Reshaping a nanobody against a Brumimicrobium protein

A phenylalanine on a target loop marks this binding site, beside strands that mix hydrophobic and acidic side chains. The target is a glycoside hydrolase family 43 C-terminal domain-containing protein from Brumimicrobium.

Target sequence: MKNNIKLLFSVLSLVFIFTACNKYEEGPKFSLLTKKARVSGTWKLEKTIDADGTVEYHNDTERMTIEKDGTVKLTEDGFSINGRWEFISDKEAISFIISVFGESVVENFTILRLKNKELWLKDSDGTQSHFAAV

Starting nanobody: QVQLVESGGGLVQPGGSLRLSCAASRSLDDDYAAGWYRQAPGKERESVASHNSGGITKYADSVKGRFTISRDNAKNTVYLQMNSLKPEDTAVYYCTTLGKRFALLSWGQGTQVTVSS

Predicted starting complex, target first:
Amino acid sequence: MKNNIKLLFSVLSLVFIFTACNKYEEGPKFSLLTKKARVSGTWKLEKTIDADGTVEYHNDTERMTIEKDGTVKLTEDGFSINGRWEFISDKEAISFIISVFGESVVENFTILRLKNKELWLKDSDGTQSHFAAV
Amino acid sequence: QVQLVESGGGLVQPGGSLRLSCAASRSLDDDYAAGWYRQAPGKERESVASHNSGGITKYADSVKGRFTISRDNAKNTVYLQMNSLKPEDTAVYYCTTLGKRFALLSWGQGTQVTVSS
Repeated sequence: MKNNIKLLFSVLSLVFIFTACNKYEEGPKFSLLTKKARVSGTWKLEKTIDADGTVEYHNDTERMTIEKDGTVKLTEDGFSINGRWEFISDKEAISFIISVFGESVVENFTILRLKNKELWLKDSDGTQSHFAAV
Repeated sequence: QVQLVESGGGLVQPGGSLRLSCAASRSLDDDYAAGWYRQAPGKERESVASHNSGGITKYADSVKGRFTISRDNAKNTVYLQMNSLKPEDTAVYYCTTLGKRFALLSWGQGTQVTVSS
């Protein structure tokens, strides 16, 4: 009885470890993508929703390119501004450090949605920015 | 999206002065920075002068002491006073802002400044 119980606990522990490893090592099923890989890419701002619910649609050429190496580039009409990014808050938020005119600015966003083609960010004022993959 | 309209460029002799204006379609109070870039023919754009949200101004070494950036928040306008102009200041000058959501990088159409005798 006790030896069989120890074997059952060992098997349960292995199954639990395997399940936990799959959660942290594997991104979305069938994609093998980490959260970093999913956020990486070129994004177009489609709309913003202010805290009061006001919606503004965007149809410009503005692009945000996030790279796995921790760099980010904001591009419009051939002009670029460079910065860095990192996950914060256990990957539930993202921090951008943008340099413009020799000044560094830090802005943090809660990640509301991160799918293969959708990235939704909320700033500290409650404004949501909805991006689509390009 | 903010619209930026630059004006005040023109042809001026060396040693002359020009004042550039950049009228914005919205308040710039919450922008991280606003300022001026310039691009001479065949060269990359370069930062000229900026004013950040903390009230700090910065200038390229090549224009320090000659150029002054200022803002009129009631008019949503950024100015560049350019004194003691030199031929190497010849360029298209662009007003630029970086909005709070950083996805609102904006440029005006530019205003030509030509310094020639």

All structures and outcomes here are computed predictions, with nothing measured in a laboratory. Numbering is sequential along each chain, not by an antibody scheme, and residues belong to the binder unless marked as the target's. Each variant is compared with the parent sequence, the best design so far.

Problem: Ser50 in CDR2 rests against target Phe101, while Ala103 in CDR3 has no steady partner. What follows from S50T and A103M?

Solution: The calculation is indifferent, so the parent stays. Thr50 keeps the contact and Met103 reaches target Glu62 and Leu74, but losses elsewhere may offset this.

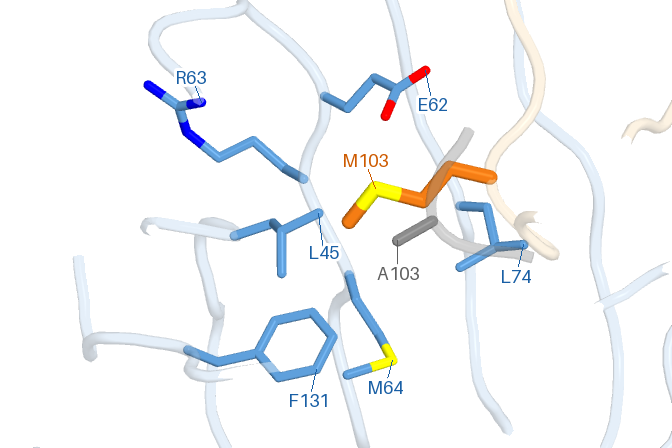
A103M near target Glu62 and Leu74, with the old side chain gray, the new one orange and target residues blue. These views use one predicted model apiece and draw its polar contacts as dashes; the text follows the consensus of the predictions, so the two can differ.

Problem: Phe102 lies against target Met64, Leu74, Phe96 and Phe109, and Leu104 grazes target His58 and Glu62. How do F102M and L104P fare?

Solution: They make little difference and are dropped. Pro104 meets target Glu62, and Met102 covers much of the same hydrophobic patch, suggesting that a ring is unnecessary.

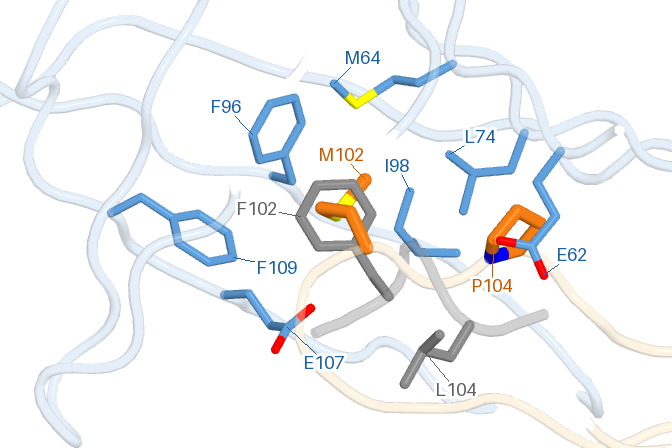
F102M and L104P with target Glu62, Leu74, Phe96 and Phe109.

Problem: Ala33 in CDR1 touches target Phe101, Arg101 touches target Thr127, and Ala103 is unengaged. What about A33F, R101S and A103N?

Solution: The variant ties with the parent, which remains. In a shifted pose, Phe33 meets target Val100 and Phe101, but Ser101 and Asn103 touch little and Leu98 loses its packing.

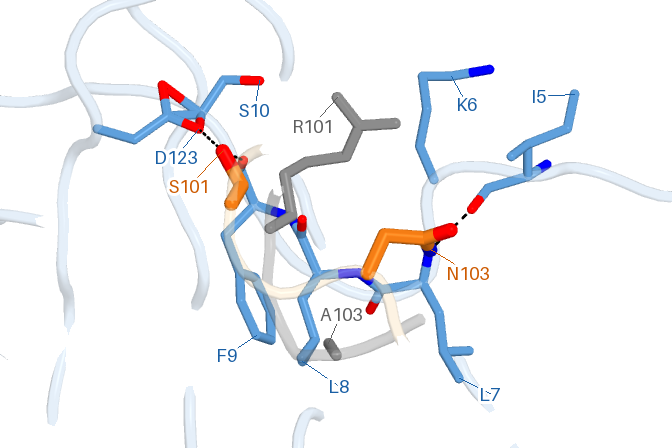
R101S and A103N with target Asp123 and Ile5 through Ser10, the old binder overlaid on the new pose.

Problem: Phe102 occupies the hydrophobic patch, and Leu105 leans on target Phe79 and Ile81. What do F102Y and L105V do?

Solution: No preference emerges, and neither is kept. The pose moves, Tyr102 has no steady partner, and Val105 retains only target Ile81. The contacts do not explain why this costs so little.

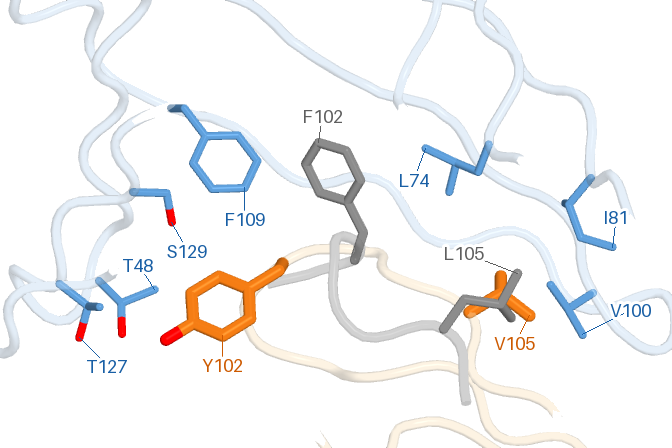
F102Y and L105V with target Leu74, Ile81 and Phe109.

Problem: In CDR3, Leu98 contacts target Val100, Arg101 target Thr127, and Phe102 the hydrophobic patch. How do L98R, R101Y and F102V compare?

Solution: The calculation disfavors them and yields no reliable pose. A charge beside target Val100 may be costly, although no replacement is isolated.

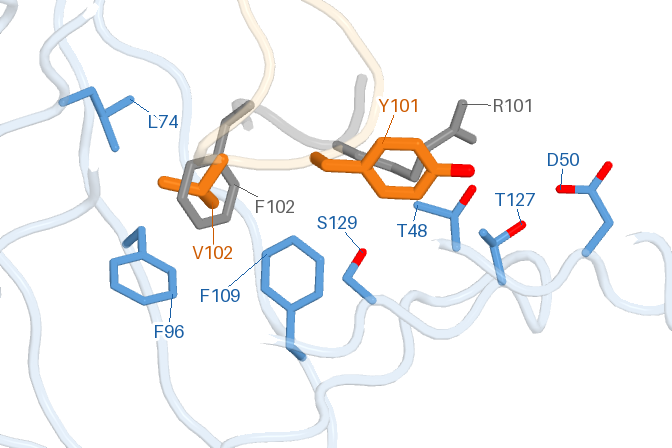
F102V and R101Y with target Leu74, Phe96, Phe109 and Thr127.

Problem: With Phe102 on the patch and Leu105 on target Phe79 and Ile81, what comes of F102D and L105T?

Solution: This pair is disfavored, and the binder cannot be placed with confidence. Polar groups, especially a carboxylate, probably suit a greasy surface bordered by acids poorly.

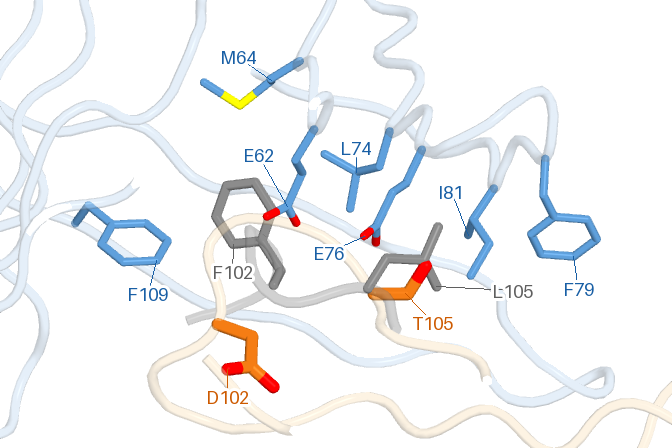
F102D and L105T overlaid on the earlier pose, with target Leu74, Phe79 and Ile81.

Problem: Tyr32 in CDR1 lies on target Val105 and Glu107, hydrogen bonding to the latter, and Lys100 pairs with target Asp125. What happens with Y32R and K100R?

Solution: The result is level, leaving the parent in place. Arg32 forms a salt bridge with target Glu107 and Arg100 with target Asp125, apparently an even trade.

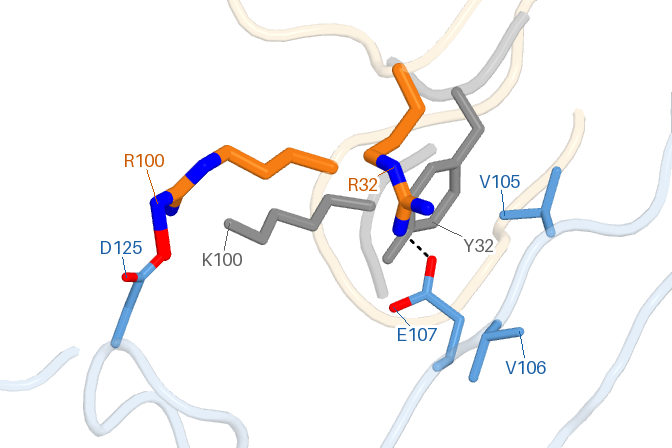
Y32R and K100R with target Val105, Glu107 and Asp125.

Problem: Tyr32 contacts target Val105 and Glu107, and Arg101 rests on target Thr127. Where do Y32L and R101S lead?

Solution: The calculation favors this variant, which becomes the parent sequence. Leu32 keeps the packing without the hydrogen bond, while Ser101 adds a hydrogen bond to target Asp123. That bond may help, though R101S brought no gain alongside A33F and A103N.

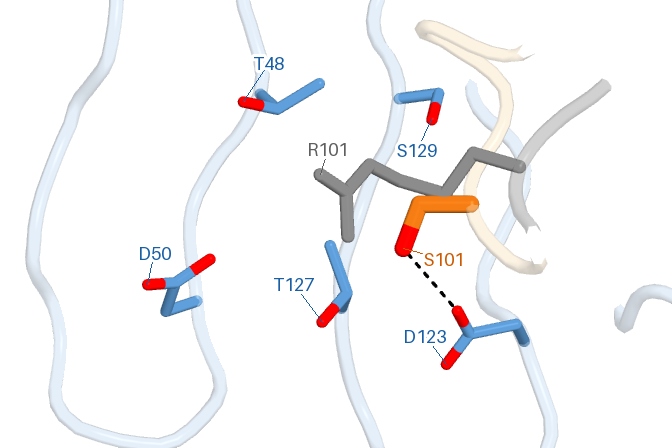
R101S with target Asp123 and Thr127.

Problem: Lys58 in CDR2 forms a salt bridge with target Glu103, and Ala103 now skims target Leu45, His58 and Glu62. What of K58N and A103L?

Solution: The pair is favored and carried forward. Asn58 hydrogen bonds to target Glu103. Leu103 settles on target Phe96, Ile98, Glu107 and Phe109, while Phe102 moves to target Leu45. Broader hydrophobic coverage is a plausible reason.

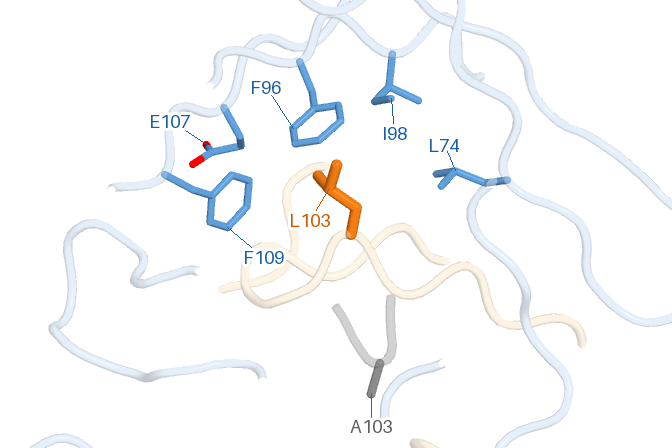
A103L with target Phe96, Ile98 and Phe109, the old binder overlaid on the new pose.

Problem: Leu32 touches target Val105 and Glu107, and Leu103 sits by target Phe96 and Phe109. How do L32Y and L103R fare?

Solution: They are strongly disfavored. Tyr32 keeps the same partners, but Arg103 leaves the patch to pair with target Asp50. The salt bridge seems a poor exchange for burying leucine, though the reversal at position 32 may also cost.

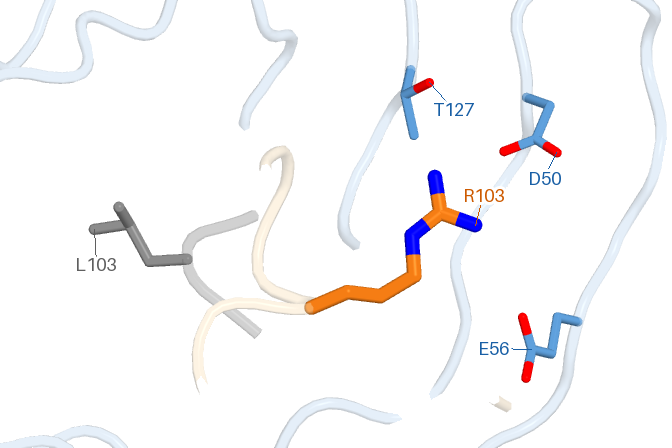
L103R with target Asp50, Glu56 and Thr127, the old binder overlaid on the new pose.

Problem: Gly35 brushes target Phe101, Leu98 contacts target Ile98 and Val100, and Leu105 lies on target Leu74, Glu76 and Ile81. What results from G35L, L98F and L105M?

Solution: The calculation heavily disfavors the set. All three find hydrophobic partners, but the pose shifts, and target Phe101 loses its contact with binder Ala33 and its backbone hydrogen bond with binder Tyr37. Leu35 may crowd that target loop.

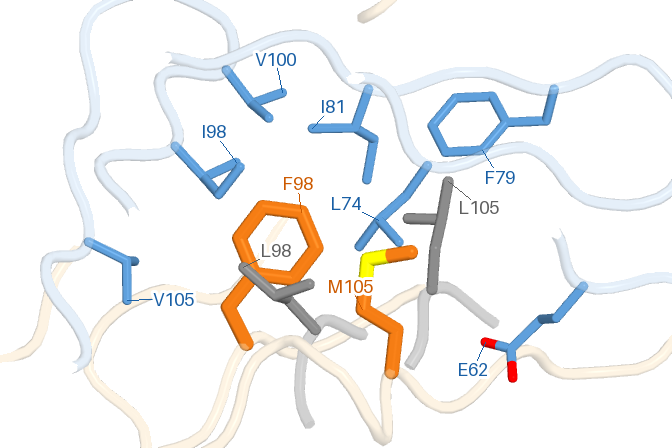
L105M and L98F with target Leu74, Ile81, Val100 and Val105.

Problem: Ala33 and Ser50 both touch target Phe101. What do A33P and S50N bring?

Solution: The variant is disfavored by a wide margin and has no dependable pose. Proline may distort the backbone, or asparagine may intrude on the ring's space.

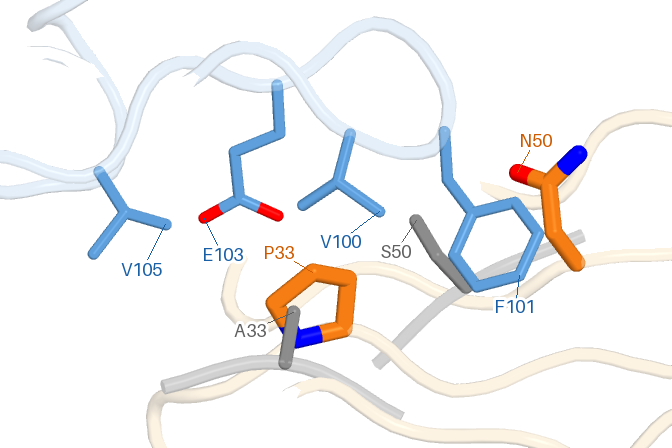
A33P and S50N with target Val100, Phe101 and Glu103.

Problem: Phe102 now contacts target Leu45 and Thr48, Leu104 target Glu62, and Leu105 target Glu62, Leu74, Glu76 and Ile81. How about F102I, L104K and L105I?

Solution: Favored by the calculation, this variant becomes the parent. The pose shifts, placing Ile102 on target Phe96, Ile98 and Val105 through Glu107, and Leu103 on target Met64 and Leu74. Lys104 hydrogen bonds to target His58, and Ile105 keeps target Ile81. The loop may fit better as a whole.

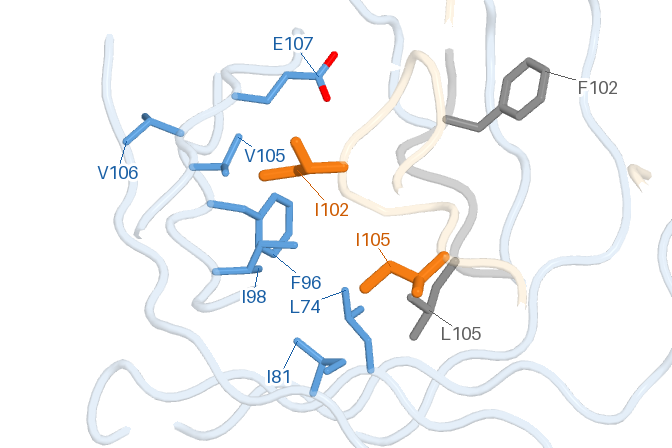
F102I and L105I with target Ile81, Phe96 and Glu107, the old binder overlaid on the new pose.

Problem: Asp31 in CDR1 has no steady partner, and Lys100 only grazes target Glu107 and Asp125. What follows from D31R and K100R?

Solution: They are sharply disfavored. Arg31 stays unengaged, Arg100 pairs with target Asp125, and Leu103 loses target Met64 and Phe96. Since K100R was tolerated earlier, any harm from it probably depends on the surrounding loop.

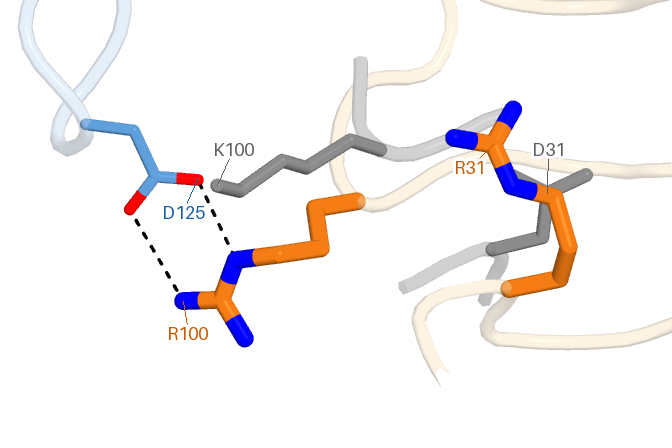
K100R and D31R with target Asp125.

Problem: Asp31 and Gly99 lack steady contacts, while Leu98 touches target Val100 and Val105. What do D31R, L98F and G99N do?

Solution: The calculation favors them, and all are kept. Arg31 forms salt bridges with target Asp123 and Asp125, Phe98 adds target Ile98, and Asn99 has no steady partner. Charge pairing and wider packing may explain the gain. D31R and L98F each appeared in a strongly disfavored variant, so context seems to matter.

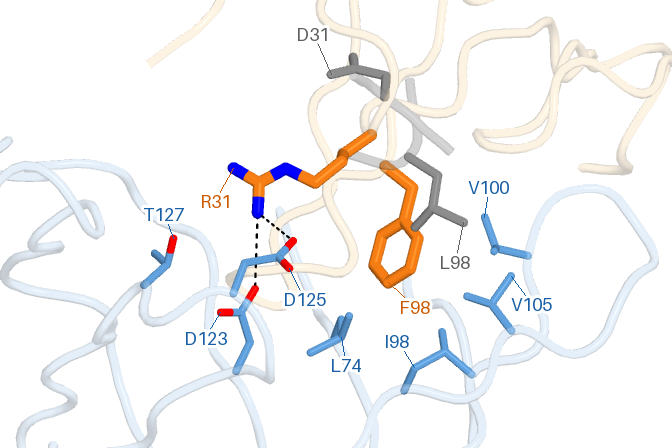
L98F and D31R with target Ile98, Val100, Val105, Asp123 and Asp125.

That variant is the best overall, strongly favored over the start and with a confidently predicted interface.

Final sequence: QVQLVESGGGLVQPGGSLRLSCAASRSLDDRLAAGWYRQAPGKERESVASHNSGGITNYADSVKGRFTISRDNAKNTVYLQMNSLKPEDTAVYYCTTFNKSILKISWGQGTQVTVSS

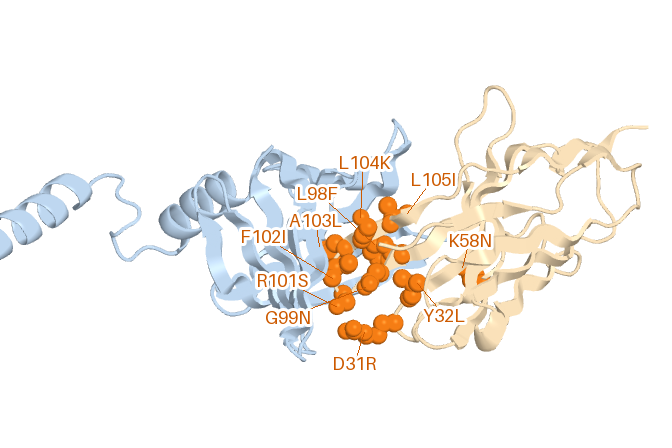
The final complex, with the target pale blue, the binder pale orange and side chains that differ from the start as orange spheres.

The predictions favor a binder that cradles target Phe101 with Tyr37 and the small side chains of Ala33, Ser47, Ser50 and Thr96, while Asn58 hydrogen bonds to that target loop. Framework residues Tyr37, Arg45 and Trp107 cover target Phe79.

On the strands, they favor hydrophobic CDR3 side chains: Phe98 on target Ile98, Val100 and Val105, Ile102 on target Leu45 and Thr48, Leu103 on target Phe96 and Phe109, and Ile105 on target Ile81. The target's acids take basic or hydrogen bonding partners, supplied by binder Arg26, Arg31, Lys100, Ser101 and Lys104.

They disfavor variants with charge at binder positions 98, 102 or 103, bulk at 35, or proline at 33 together with asparagine at 50, and an added salt bridge is no assurance of a gain. Because the replacements came in groups, each of these preferences remains an inference.